The target was a mycobacterial protein annotated as containing the C-terminal ligand-binding domain of a TetR/AcrR family transcriptional regulator, and the sequence used may cover just one domain. The binding site was a largely helical surface, and the binder was a nanobody (VHH) of 118 residues.

Target sequence: MAEAVMQAYALAEFTLPNTGDLVEDLRTWMHQYAALSAASENVVLVRALAAAAAEDLRDRDTLYQQLTGRFHGAVMHRLQIGISSGQVRADADIEAAADALIGAPLYRMLSVTASVDETIRRYDGLIDTLMRGLLIS

Starting nanobody: QVQLVESGGGLVQAGGSLRLSCAASRSIFIIFVMGWYRQAPGKQRELVADIYDSGNANYADSVKGRFTIARDNAKNTAYLQMNSLKPEDTAVYYCNATYFDGRWKLLWGQGTQVTVSS

The predicted pose of the binder on its target:
Amino acid sequence: MAEAVMQAYALAEFTLPNTGDLVEDLRTWMHQYAALSAASENVVLVRALAAAAAEDLRDRDTLYQQLTGRFHGAVMHRLQIGISSGQVRADADIEAAADALIGAPLYRMLSVTASVDETIRRYDGLIDTLMRGLLIS
Amino acid sequence: QVQLVESGGGLVQAGGSLRLSCAASRSIFIIFVMGWYRQAPGKQRELVADIYDSGNANYADSVKGRFTIARDNAKNTAYLQMNSLKPEDTAVYYCNATYFDGRWKLLWGQGTQVTVSS
């Protein structure tokens, strides 16, 4: 059932840019992620996978690793670069920040119908809000 | 317990080559991103290169064309081939991995010194 969806997400390769501008790097990435997640066929399949995963913990772990794990890891990696370069506070909870950035698209796919433009604007706002808590300056 | 084991650092003359290795002590999980960072005295730590489990790699501008990152997914090992080394490449080199084993984790190696003499 889930193999076609898993294969599509596994083939999608997103590399968070590292241009020196952390906020813009995250925006670039979130726009790509938002576009991937906005396709109606993908929304239906993701909802079906989430329901199946809720019934079996092994399916939950597989769904997470195959569907969202790569994106979560990419965000944590970019934020760690920010810590190492002195842009992000050393005590920042980058796992929680990544949870928020990955979780907002999932929440909206399950509960909200909105245009791609509105979704991008909301994600830009999320990034701006989170960065006020993460950046040193 | 997962650890990153680094090897391959040392002293080399300018123009020379070194190959750094970074192996995870266990191979029962998927590492999504592995990277190499470096820190020279008095400088901020900087990303040198990273590589995703797909094989996609990125490089800092200062090392493009001279350094190549690769990984062997079966061994959970990343390699950094450093060619045409310059004194400016002298630093402690750190391996980093981002992976999932029930929760997200970041893992650092202890670092290996690379010294490039003129």

Residues are numbered sequentially along each chain, not by an antibody scheme. All structures and binding effects described here were computed, and only experiments could confirm them.

At the start, the nanobody's CDR1 and CDR2 faced target R70 and H77. Its CDR3 reached from target Y64 and Q65, past G69 and G73, to I94 and E95, while its framework lay against target Q80, I81 and S84. Each design was made from the baseline, meaning the best sequence so far, and compared with it.

## Design 1: position 100

Following F100->W, the target was predicted to be bound about as well as by the baseline. In CDR3, F100 had rested against target Y64 and Q65, and tryptophan did the same. The larger ring found no new partner, which may explain why it added nothing. F100 stayed.

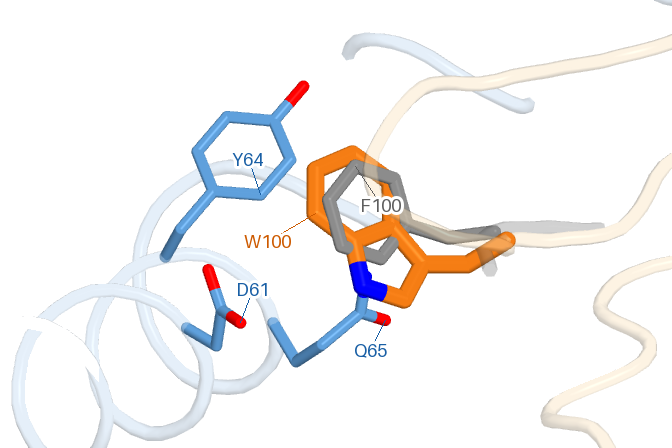
Binder edit F100->W beside target D61, Y64 and Q65, with the old side chain in gray, the new one in orange and target residues in blue. Here and below, any dashes link polar atoms that lie close in one sampled model; a bond that most other predictions lack is treated as absent in the text.

## Design 2: position 30

I30->S gave a better predicted binder. This CDR1 isoleucine had only grazed target Q65, and serine made no steady contact at all, so the contacts did not explain the gain. A small polar group may simply have suited this polar edge better than a poorly buried hydrophobic one. The variant became the baseline.

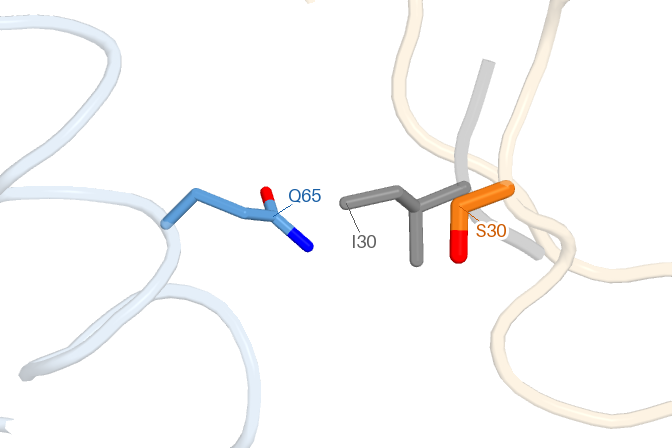
Binder edit I30->S near target Q65.

## Design 3: positions 50, 52 and 56

According to the structural model, D50->S, Y52->H and N56->R together greatly decreased binding. In the baseline's CDR2, D50 had lain against target H77 and hydrogen-bonded to it, Y52 had touched target T15, and N56 had hydrogen-bonded to target E13. The variant could not be placed reliably on the target. Serine may have been too short to replace the carboxylate at H77, but no single edit could be blamed. None was kept.

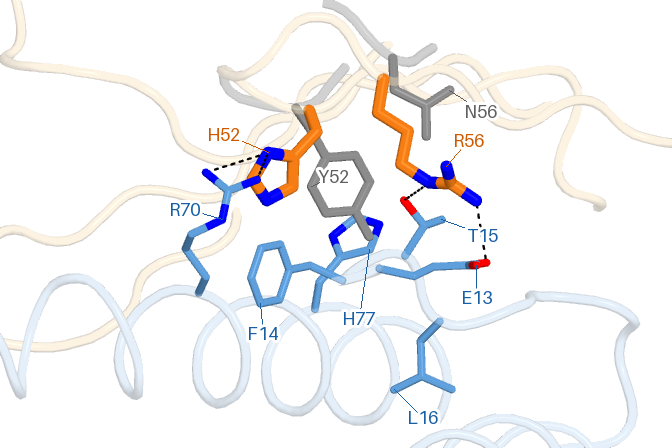
Binder edits N56->R and Y52->H, with target E13, T15, R70 and H77 among the residues drawn.

## Design 4: positions 33 and 98

The pair V33->I and T98->V appeared to improve predicted binding. In CDR1, isoleucine kept valine's contact with target H77. In CDR3, T98 had touched target G73, and valine reached both G73 and H77, although binder L106 lost touch with target M76.

Glycine has no side chain, so it leaves a shallow patch on a helix that nonpolar groups can cover. Exchanging threonine's hydroxyl for a methyl plausibly suited that patch, though the edits were not separated here. Both entered the baseline.

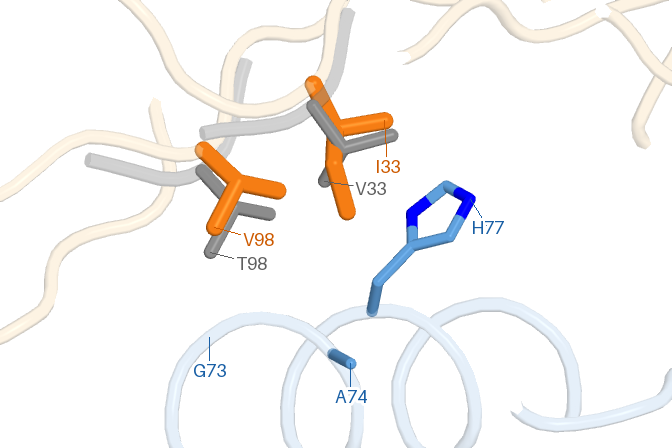
Binder edits T98->V and V33->I beside target G73, A74 and H77.

## Design 5: position 98

The verdict on V98->Y was that it destabilized the modelled complex. Valine had sat against target G73 and H77, whereas tyrosine met M76 and H77 and left G73. Binder W104 also lost its contact with target R70. The ring was probably too large to settle where valine had fitted. V98 remained.

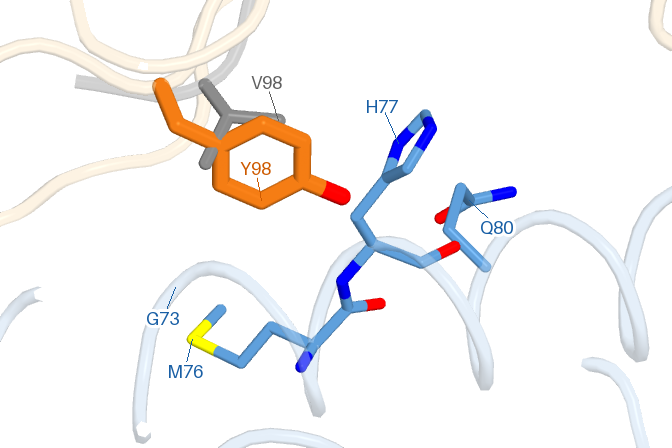
Binder edit V98->Y among target G73, M76, H77 and Q80.

## Design 6: positions 32 and 33

Against the target, the variant with F32->L and I33->V was predicted to perform on par with the baseline. In CDR1, F32 had covered target R70, G73 and A74, and leucine retained G73 and A74. Valine touched target H77 just as isoleucine had, while binder W104 lost contact with R70. Somewhat smaller hydrophobic side chains thus seemed acceptable at both positions. The baseline was unchanged.

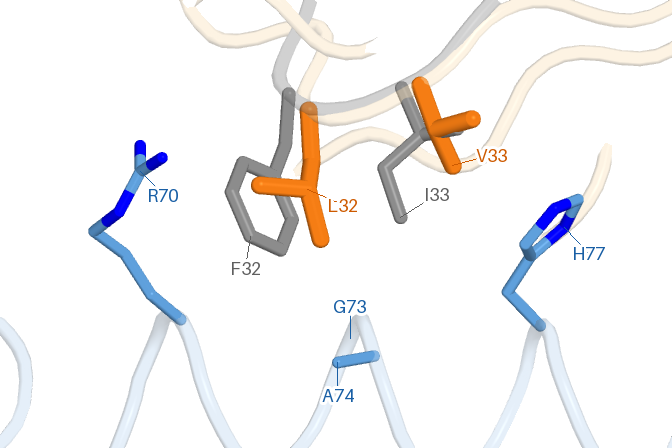
Binder edits F32->L and I33->V facing target R70, G73, A74 and H77.

## Design 7: positions 32, 33 and 100

Following F32->Y, I33->L and F100->S, the target was expected to be bound far more weakly than by the baseline. The original residues had met target R70, G73 and A74 (from F32), H77 (from I33), and Y64 and Q65 (from F100). No dependable bound arrangement emerged for the variant. The added hydroxyl at 32, the altered branching at 33 or the lost ring at 100 could each have contributed. All three edits were dropped.

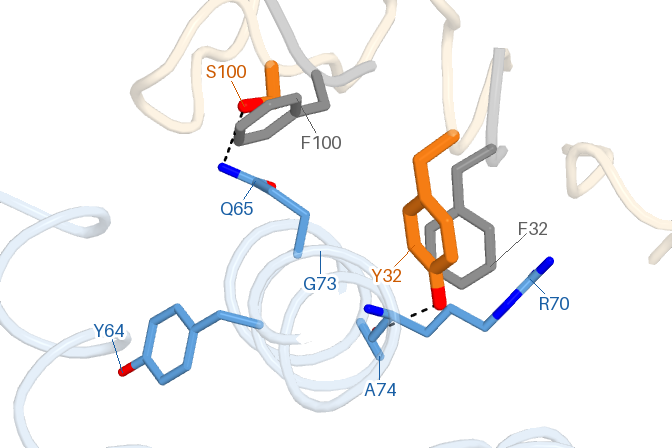
Binder edits F32->Y and F100->S, with target Y64, Q65, R70, G73 and A74.

## Design 8: position 33

I33->S gave a far worse predicted binder. Isoleucine had pressed against target H77, and with serine the complex could no longer be modelled with confidence. Because this edit came alone, the loss belonged to position 33. Valine and isoleucine had both served there, suggesting a need for branched nonpolar bulk against the histidine ring that serine could not supply. I33 stayed.

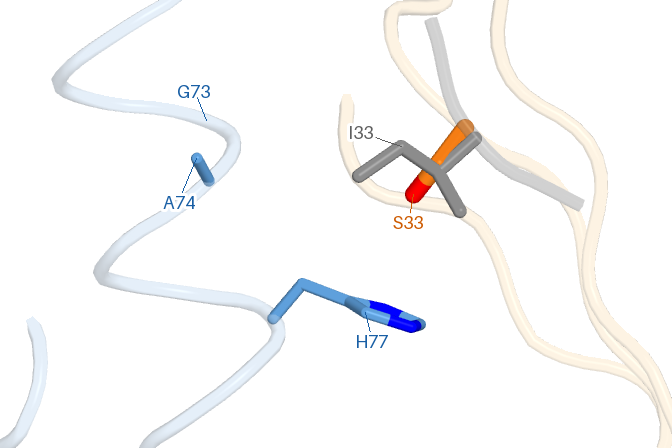
Binder edit I33->S near target G73, A74 and H77.

## Design 9: positions 54, 100 and 103

According to the structural model, S54->Y, F100->V and R103->I sharply decreased binding. In CDR2, S54 had had no steady partner, and tyrosine only brushed target F14 and R70. In CDR3, valine gave up F100's packing with target Y64 and scarcely reached Q65. Isoleucine lost R103's salt bridge to target E95 and formed nothing lasting in its place. Losing an aromatic contact and a charge pair together was a likely cause, though their shares were unknown. The edits were discarded.

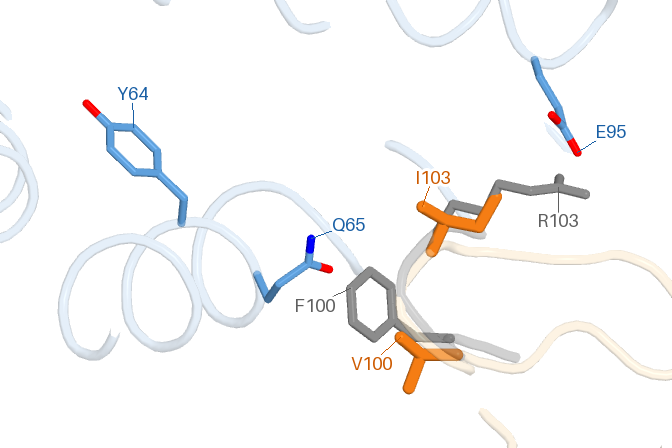
Binder edits F100->V and R103->I, with target Y64, Q65 and E95.

## Design 10: position 106

L106->V appeared to have little effect on predicted binding. This CDR3 leucine had touched target Q80 and I94, and the shorter valine reached only Q80. The contact with I94 therefore seemed dispensable. The baseline kept L106.

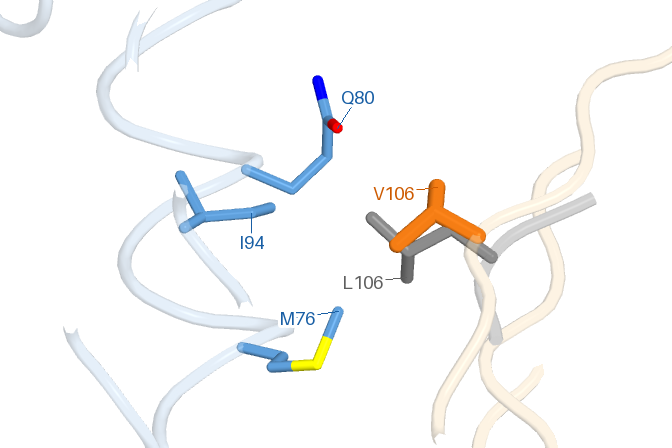
Binder edit L106->V beside target M76, Q80 and I94.

## Design 11: positions 32, 33 and 106

Taken together, F32->N, I33->Q and L106->Y were judged strongly destabilizing for the modelled complex. Polar amides replaced the hydrophobic groups that had covered target R70, G73, A74 and H77, and a large ring replaced the leucine beside target Q80 and I94. The variant had no trustworthy placement, so its contacts could not be read. Glutamine at 33 was a reasonable suspect, given the result with serine, but it was not tested alone. Nothing was carried forward.

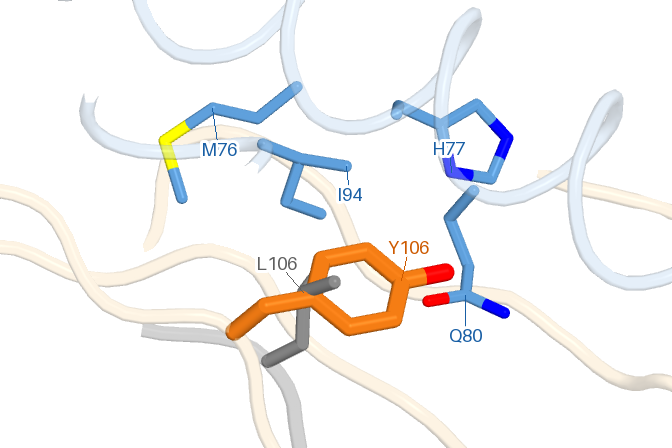
Binder edit L106->Y among target M76, H77, Q80 and I94.

## Design 12: positions 32, 50 and 98

Against the target, the variant with F32->H, D50->L and V98->I was predicted to perform far worse than the baseline. Again, no reliable complex emerged. Leucine could not have reproduced D50's hydrogen bond to target H77, and isoleucine added bulk where V98 had fitted against target G73 and H77. Histidine also made position 32 more polar beside target R70, G73 and A74. Both designs that replaced D50 had now fared badly, though each carried other edits. The baseline stood.

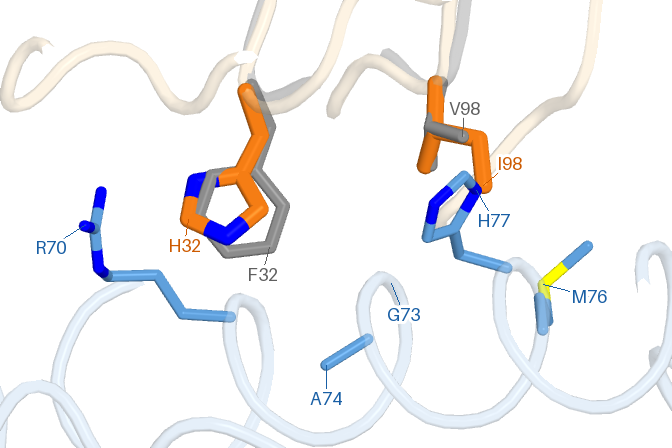
Binder edits F32->H and V98->I, with the variant laid onto the earlier design's pose beside target R70, G73, A74, M76 and H77.

## Design 13: position 32

Following F32->L alone, the target was predicted to be bound about as well as by the baseline. Leucine kept phenylalanine's contacts with target R70 and G73 but not A74, so the aromatic ring seemed unnecessary. Design 6, which also restored V33, had been similarly neutral. That comparison suggested that T98->V had supplied more of the gain in design 4 than V33->I. F32 was retained.

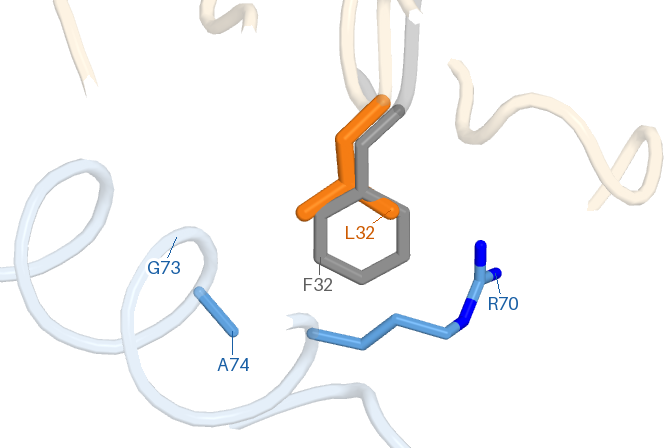
Binder edit F32->L against target R70, G73 and A74.

## Design 14: positions 29, 32 and 52

F29->G, F32->S and Y52->N together gave a better predicted binder. Position 29 in CDR1 had no steady target contact before or after, and asparagine at 52 gave up tyrosine's faint touch on target H77. Serine at 32 exchanged the packing over target R70, G73 and A74 for contact with G69, including a hydrogen bond to its backbone.

Elsewhere, binder S30 gained a hydrogen bond to target Q65, binder S54 gained one to target R70, and binder I33 reached target G73. Binder V98 left target H77, and binder W104 lost its contact with target R70 and its hydrogen bond to the G69 backbone. Removing three aromatic rings may have let the loops settle closer to the helix, but no edit could be credited separately. All three entered the baseline.

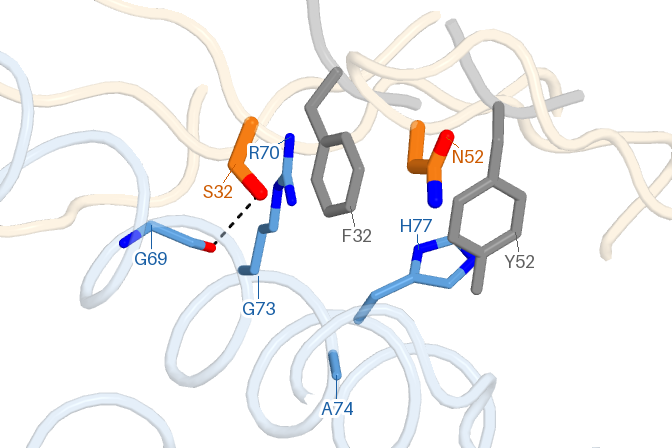
Binder edits F32->S and Y52->N, with target G69, R70, G73, A74 and H77.

## Design 15: positions 30 and 98

According to the structural model, S30->T and V98->T greatly decreased binding. Threonine at 30 kept the hydrogen bond to target Q65. At 98, valine had lain against target G73 and M76, whereas threonine touched G73 and H77. Binder S32 lost its hold on target G69, and binder I33 moved from target G73 to A74. A polar hydroxyl at 98 being unfavorable would agree with design 4, although the extra methyl at 30 could also have displaced CDR1. Neither edit was kept.

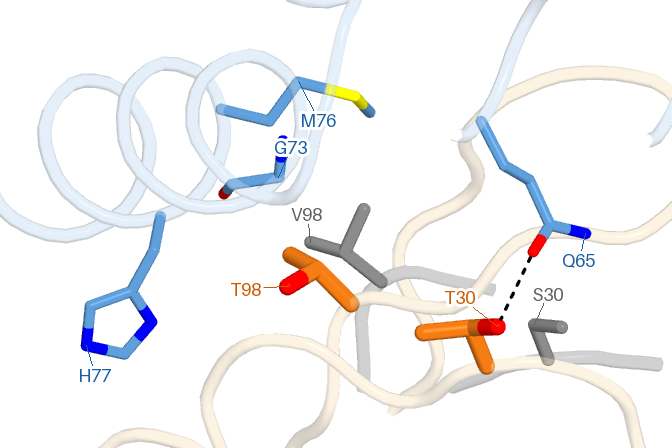
Binder edits V98->T and S30->T, with target Q65, G73, M76 and H77.

## Design 16: positions 30 and 53

The pair S30->D and D53->E appeared to impair predicted binding. Aspartate at 30 still hydrogen-bonded to target Q65. In CDR2, glutamate still touched target R70 but no longer formed the salt bridge that D53 had made. Binder S32 and W104 also lost packing with target G69 and T68, respectively. The longer side chain may have misplaced the charge, although the new charge at 30 could have mattered too. The baseline was unchanged.

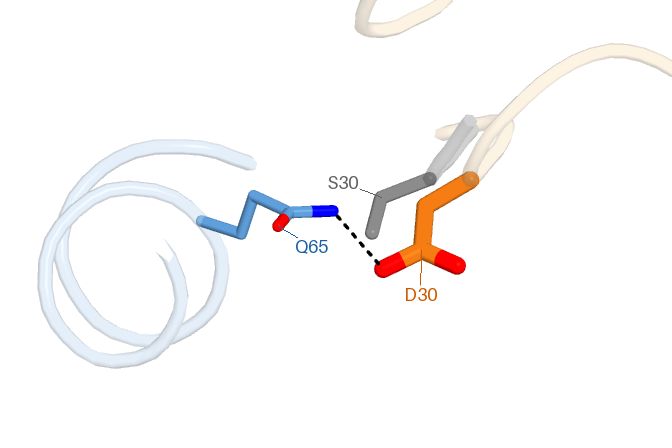
Binder edit S30->D beside target Q65.

## Design 17: positions 56 and 104

The verdict on N56->G with W104->A was a large destabilization of the modelled complex. In CDR2, N56 had only skimmed target E13, and glycine made no steady contact. In CDR3, W104 had spread across target Q65, T68, G69 and H72 and hydrogen-bonded to T68, whereas alanine made only a backbone hydrogen bond with target Y64.

The nanobody shifted. Binder R103 and L106 picked up target Y64 and M76, while binder S32 and I33 came away from target G69 and G73. Loss of the broad indole ring was the likelier cause, although it was not isolated. Both edits were discarded.

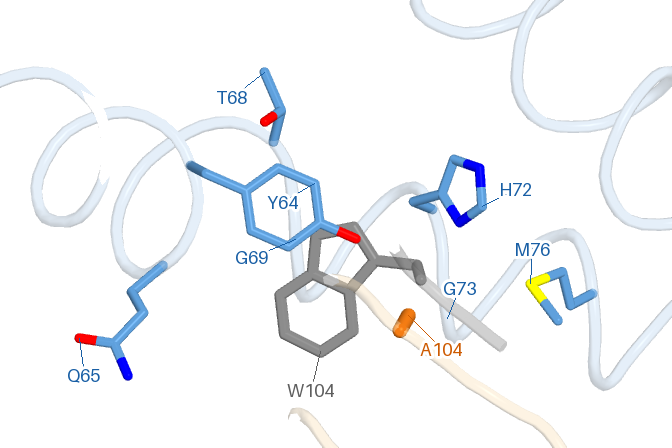
Binder edit W104->A, with target Y64, Q65, T68, G69 and H72 among the residues drawn.

## Design 18: positions 53, 54 and 102

Against the target, the variant with D53->W, S54->D and G102->Y was predicted to perform on par with the baseline. Tryptophan gave up the salt bridge to target R70 and lay across Q65, Q66, G69 and R70. Aspartate at 54 took over that bridge, replacing serine's hydrogen bond, but came close to the like charge of target E13. In CDR3, tyrosine rested on target D59, which glycine had hardly reached, and binder F100 gained contact with target Y64. Gains and costs may have cancelled, and the edits were not adopted.

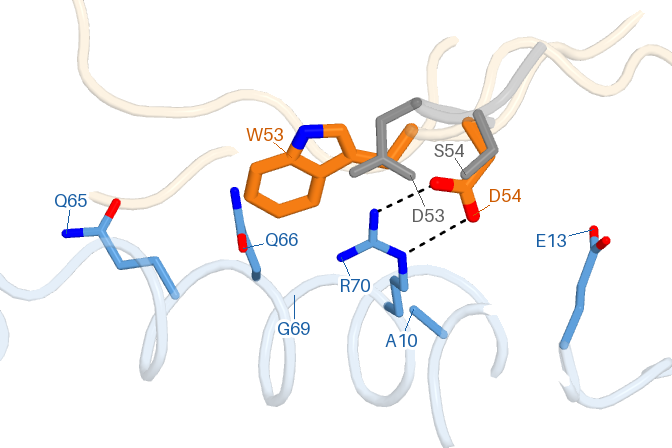
Binder edits D53->W and S54->D, with target E13, Q65, Q66, G69 and R70 among the residues drawn.

## The resulting nanobody

Design 14 was the best overall, carrying F29->G, I30->S, F32->S, V33->I, Y52->N and T98->V. It was predicted to bind far better than the starting nanobody, with a confidently modelled interface.

Final nanobody: QVQLVESGGGLVQAGGSLRLSCAASRSIGSISIMGWYRQAPGKQRELVADINDSGNANYADSVKGRFTIARDNAKNTAYLQMNSLKPEDTAVYYCNAVYFDGRWKLLWGQGTQVTVSS

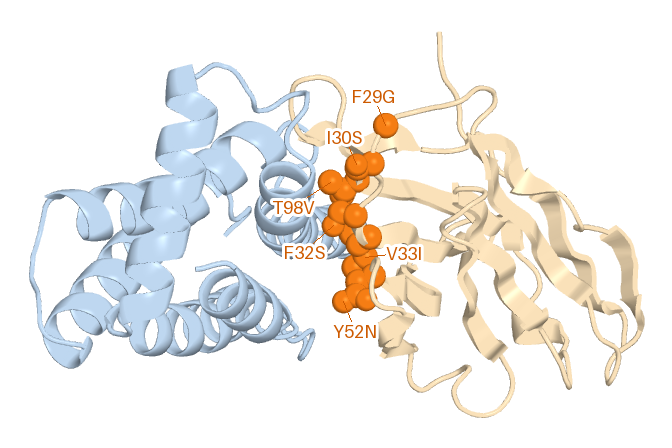
The whole final complex, with the target in pale blue, the binder in pale orange and side chains that differ from the start as orange spheres.

## What this target wants from a binder

The predictions favored compact, branched nonpolar side chains over the target's G73, M76 and H77: isoleucine or valine at binder position 33, and valine at 98. Beside them, binder W104 covered the helix around target G69, and F100 supplied an aromatic contact with target Q65, a role tryptophan had also filled. Binder L106, which tolerated valine, and the unedited framework residues Y37, Q44, L47 and W108 completed the surface along target Q80 to S85.

Around this core, the favored design placed serines at binder positions 30 and 32 for hydrogen bonds to target Q65 and the G69 backbone, together with small residues at 29 and 52. It paired binder D50 with target H77, D53 and S54 with target R70, and R103 with target E95. The aspartate facing R70 seemed able to sit at either 53 or 54.

The predictions argued most directly against serine at 33 and tyrosine at 98. From combined edits, and so with less certainty, they also discouraged threonine at 98, glutamate at 53, small replacements for F100 or W104, and the loss of D50 or R103.